The starting design was a helical minibinder of 91 residues, set against a SnoaL-like domain-containing protein. Every structure and binding effect described here was computed, not measured.

Target sequence: MTDREKATRPEDLTRLFVERANAKDAEGLALLYEEDAVMAYPPGSRTVGRDAIRKLWEEALPHLPAFEPEEPLPTLISGDLALTSTPPKGGSGARAQVVRRQSDGTWLRVLDQPEFTGR

Starting binder: SEFERIADEFEGIAKEYFAELAEAETREEMMAVYEELFEAWIDANEEGKEIMIANGDVTGKEGGKMTAAYLKMRQRIQKLAMELLEEIRRR

The binder's second helix lay along target loops, with Lys49, Met52 and Ile53 around target Pro43. On its third helix, Leu71 rested against target Tyr41, Trp57 and Leu64, while Tyr70 and Arg74 engaged target Glu115. Residues below belong to the binder unless labelled as the target's.

## Variant 1

When p.Tyr70Trp and p.Leu71Arg were applied, predicted binding went down. The variant could not be placed reliably, so its contacts were unknown. Tryptophan lacks the hydroxyl that bonded to target Glu115, and arginine would bring charge into a hydrophobic patch; either could have contributed.

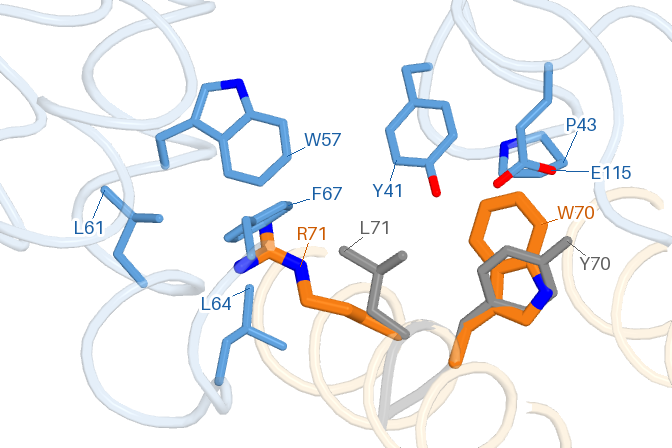
Mutations p.Tyr70Trp and p.Leu71Arg overlaid on the parent's pose near target Tyr41, Trp57 and Glu115, with old side chains gray, new ones orange and target residues blue. Throughout, dashed lines are the polar contacts of just the one model drawn; only those that persist from model to model count as bonds in the text.

## Variant 2

With p.Met52Phe and p.Tyr70Val, modelled binding suffered severely. In the parent, Met52 touched target Pro42 and Pro43, and Tyr70 met target Tyr41, Pro43 and Glu115. No dependable complex emerged, perhaps because valine was too short or phenylalanine too rigid for this loop.

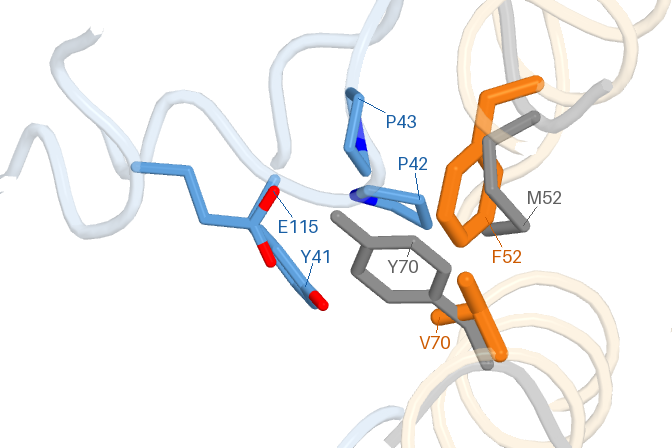
Mutations p.Met52Phe and p.Tyr70Val near target Tyr41, Pro42, Pro43 and Glu115.

## Variant 3

For p.Phe38Thr with p.Ile53Asp, the computed verdict was neutral. Position 38 made no steady contact before or after. Position 53 traded packing against target Pro43 for a hydrogen bond to the backbone of target Gly44, possibly an even exchange. The starting design remained the parent.

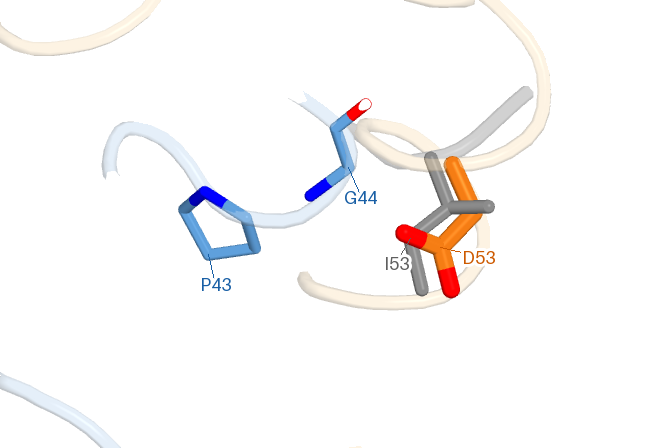
Mutation p.Ile53Asp beside target Pro43 and Gly44.

## Variant 4

Binding after p.Leu71Ile was predicted to be stronger. Isoleucine touched target Tyr41, Trp57 and Leu64, just as leucine had, while Lys65 lost contact with target Glu59. The contacts alone did not explain the gain, though branching nearer the backbone may have fitted the hydrophobic patch better. This variant became the parent.

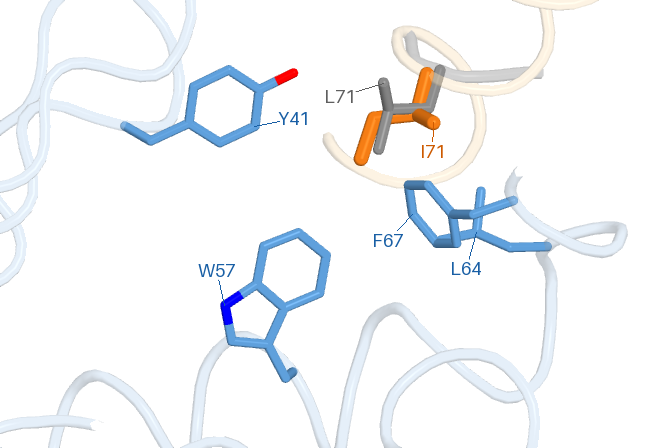
Mutation p.Leu71Ile among target Tyr41, Trp57, Leu64 and Phe67.

## Variant 5

According to the model, p.Trp41Gly with p.Thr67Ile likely enhanced binding. Ile67 kept threonine's contacts with target Pro42 and Leu56 and added target Ala60, plausibly a better match for these nonpolar neighbours. Gly41 gave up most of tryptophan's hold on the target loop from Lys89 to Ser92, but Phe38 and Ile42 gained contacts there. The effects could not be separated, and both mutations were carried forward.

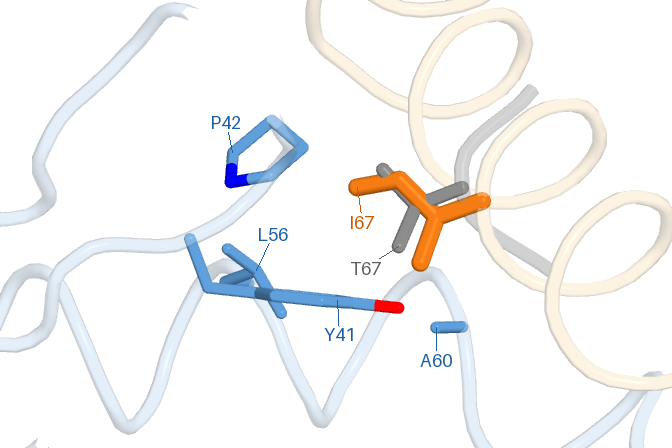
Mutation p.Thr67Ile near target Pro42, Leu56 and Ala60.

## Variant 6

Swapping in p.Ala68His and p.Gln78Asn left a weaker predicted binder. His68 retained alanine's contacts with target His63 and Leu64 and bonded to the backbone of target Ala60 and Pro62. Position 78 shifted from target Lys89 to target Gly90 and Ser92, hydrogen bonding to the latter. The new bonds may not have repaid the cost of stripping water from polar groups.

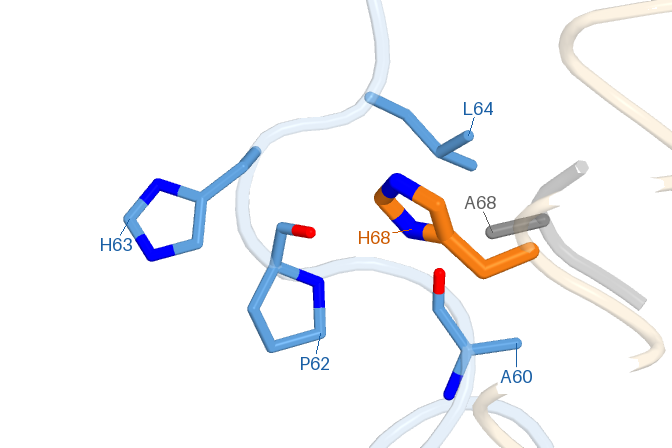
Mutation p.Ala68His beside target Ala60, Pro62, His63 and Leu64.

## Variant 7

When p.Lys65Tyr and p.Ala68Phe were introduced, computed binding fell sharply. Both original residues had touched target His63, and the variant had no trustworthy placement. Crowding at position 68 would fit both this result and the histidine variant, although neither tested that position alone.

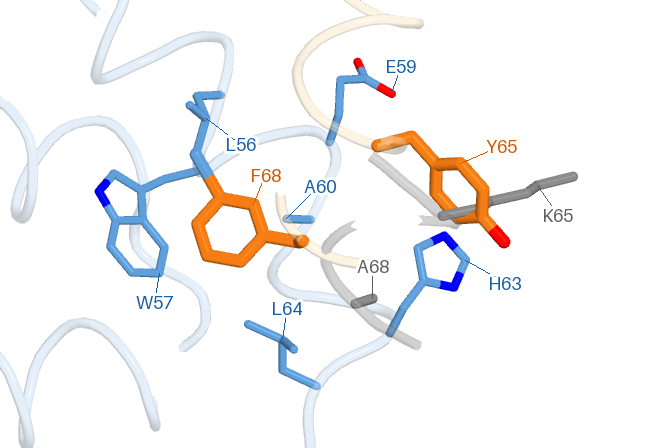
Mutations p.Lys65Tyr and p.Ala68Phe near target Glu59, Ala60, His63 and Leu64.

## Variant 8

As for p.Gly41Gln, predicted binding was essentially unaffected. Where glycine had only grazed target Gly91, glutamine packed against it and hydrogen bonded to target Ser92. However, Phe38, Ile42 and Asn45 lost contacts with the same loop, which may have cancelled the benefit. The parent kept Gly41.

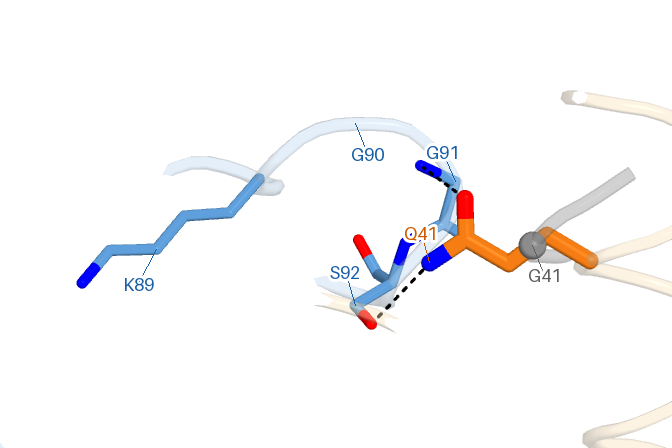
Mutation p.Gly41Gln along target Lys89, Gly90, Gly91 and Ser92.

## Variant 9

For p.Gly56Arg with p.Lys72Ile, the modelled verdict was favorable. Position 56 only brushed the target loop around Ser45 in either form, and position 72 stayed against target Pro65. Isoleucine may suit proline's nonpolar ring, but the contacts did not reveal which mutation helped. Both entered the parent.

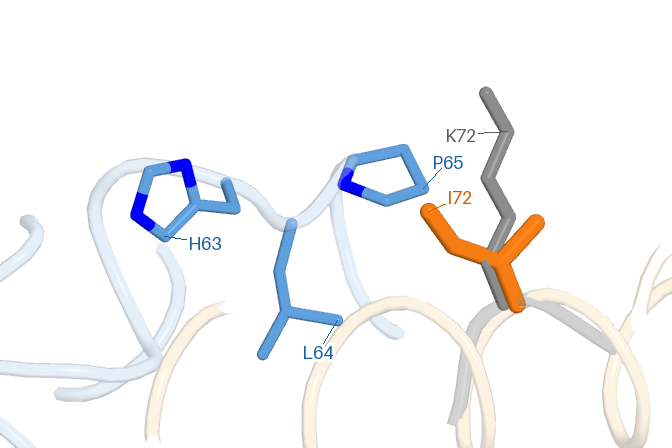
Mutation p.Lys72Ile beside target His63, Leu64 and Pro65.

## Variant 10

Computed binding after p.Ile42Asp was about the same. Aspartate largely lost isoleucine's packing against target Gly91 and Arg119, and Arg74 lost its bond to target Ser92. In possible compensation, Glu46 reached target Arg119 and Lys49 bonded to target Thr117. The mutation was not retained.

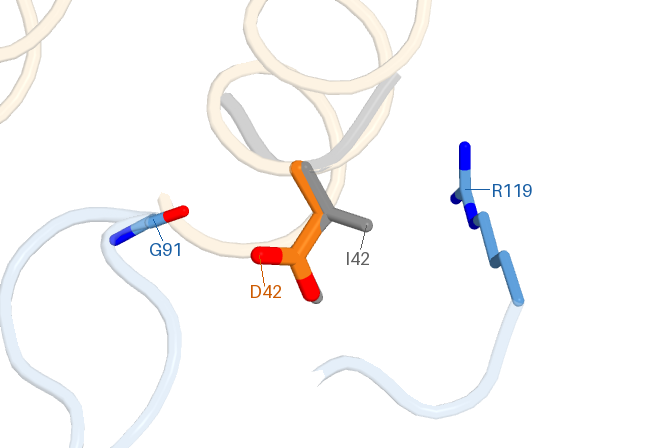
Mutation p.Ile42Asp near target Gly91 and Arg119.

## Variant 11

By the model's account, p.Phe38Glu with p.Gln78Ala likely had little effect on binding. Phe38 had rested on target Gly90 and Gly91, and Gln78 on target Lys89. Their replacements merely skimmed that loop, suggesting that this packing was dispensable. The parent was unchanged.

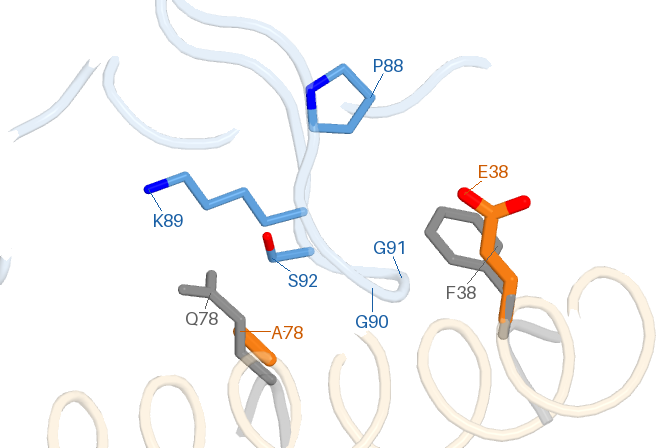
Mutations p.Phe38Glu and p.Gln78Ala along the target loop from Pro88 to Ser92.

## Variant 12

Swapping in p.Glu39Arg left a binder predicted to be about as good as the parent. The salt bridge to target Arg119 disappeared, as did Ile42's contact with that residue, and Arg39 found no steady partner. Salt bridges exposed to water often contribute little, which may have applied here. Glu39 stayed.

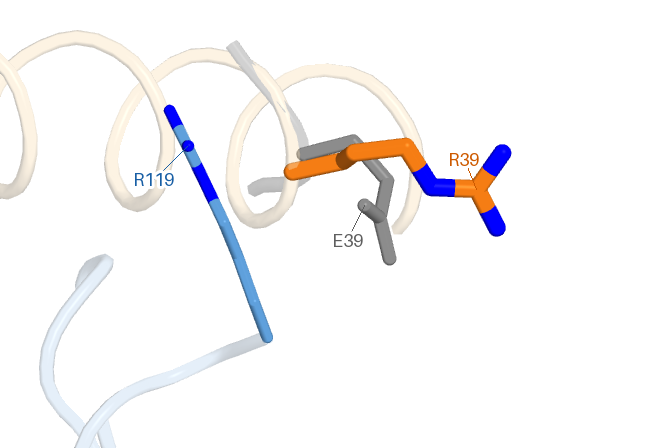
Mutation p.Glu39Arg near target Arg119.

## Variant 13

When p.Tyr70Thr was applied, predicted binding dropped. Tyrosine had packed against target Tyr41, Pro43 and Glu115 and hydrogen bonded to that glutamate; threonine scarcely reached target Tyr41. A hydroxyl on a short side chain apparently could not replace one held out by an aromatic ring.

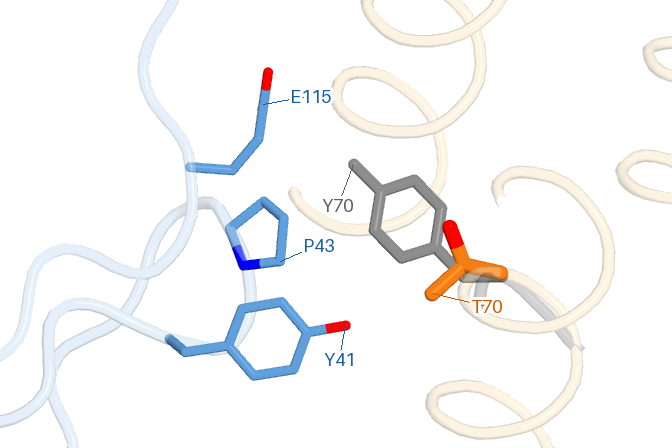
Mutation p.Tyr70Thr among target Tyr41, Pro43 and Glu115.

## Variant 14

With p.Phe38Glu and p.Lys49Arg, modelled binding improved. Arg49 preserved lysine's contact with target Pro43, added packing against target Thr117 and formed a salt bridge with target Glu115. Glu38 loosened contact with target Gly90 and Gly91. Arginine's longer reach offered a plausible explanation, since p.Phe38Glu had appeared in a neutral pair, but it was never tested alone. Both mutations joined the parent.

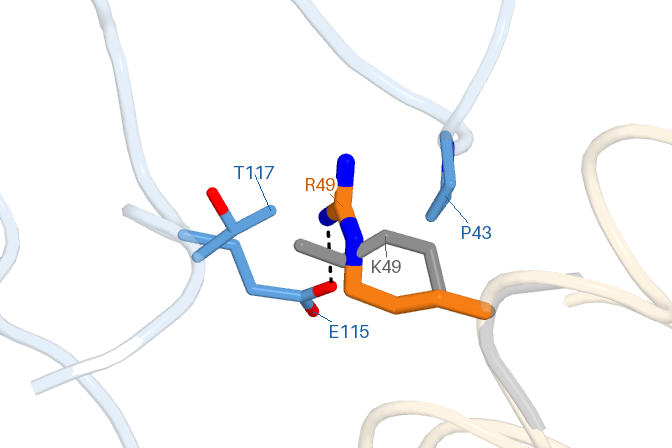
Mutation p.Lys49Arg near target Pro43, Glu115 and Thr117.

## Variant 15

For p.Gly64Lys with p.Ile71His, the computed verdict was strongly unfavorable. Lys64 packed against target Glu59, which glycine had hardly touched. His71 kept target Leu64 and Phe67 but lost target Trp57, and Ile67 parted from target Leu56 and Ala60. A polar ring in the hydrophobic patch, added bulk at position 64, or both may have unseated the helix.

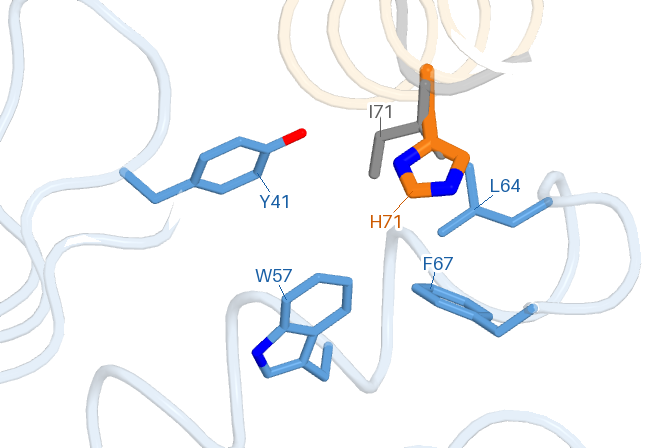
Mutation p.Ile71His among target Tyr41, Trp57, Leu64 and Phe67.

## Variant 16

Binding after p.Asn45Asp and p.Ile67Glu was predicted to be weaker. Position 45 switched its hydrogen bond from the backbone of target Gly91 to target Ser92. Glu67 left target Pro42 and bonded to target Tyr41, which Tyr70 no longer touched. Holding a charge against target Leu56 and Ala60 may have been costly, though either mutation could have been responsible. Neither was kept.

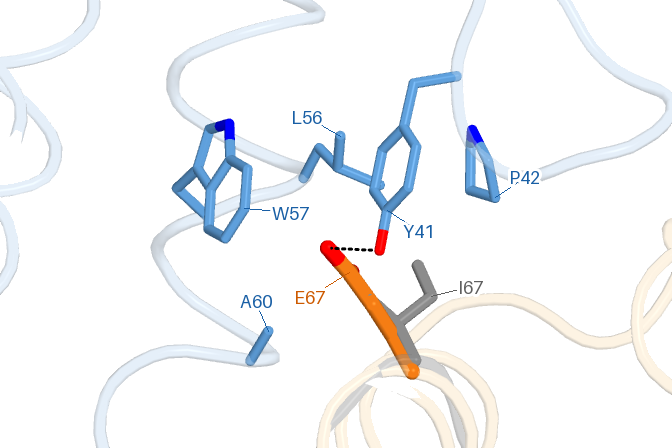
Mutation p.Ile67Glu near target Tyr41, Pro42, Leu56 and Ala60.

## The resulting design

Variant 14 was the best overall, with a confidently modelled interface and predicted binding far better than the start. It carried p.Phe38Glu, p.Trp41Gly, p.Lys49Arg, p.Gly56Arg, p.Thr67Ile, p.Leu71Ile and p.Lys72Ile.

Final binder: SEFERIADEFEGIAKEYFAELAEAETREEMMAVYEELEEAGIDANEEGREIMIANRDVTGKEGGKMIAAYIIMRQRIQKLAMELLEEIRRR

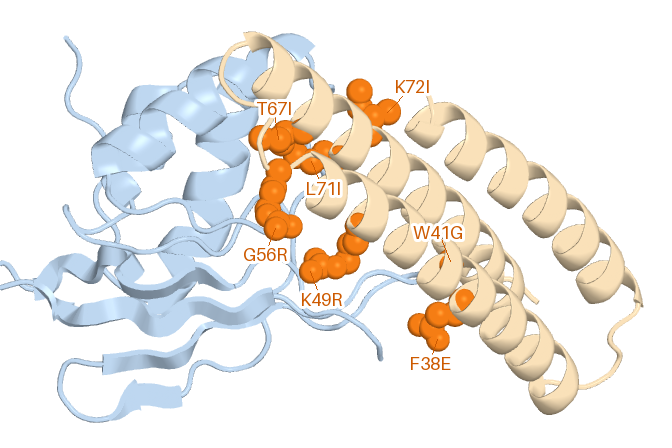
The whole final complex, with the target pale blue, the binder pale orange and side chains that differ from the start as orange spheres.

The predictions favored a nonpolar face on the third helix: Ile67 against target Pro42, Leu56 and Ala60, Ile71 against target Trp57, Leu64 and Phe67, and Ile72 against target Pro65. Beside it, they favored Tyr70's ring and hydroxyl, with Arg49 and Arg74 supplying positive charge around target Glu115. Support was firmest for Tyr70 and Ile71, where single mutations isolated the effect. Positions 38, 39, 41 and 42 appeared more tolerant.

The predictions disfavored shortening Tyr70 and, on the evidence of paired mutations, placing large rings at position 68 or polar and charged side chains at positions 67 and 71, even where the replacement offered a new hydrogen bond.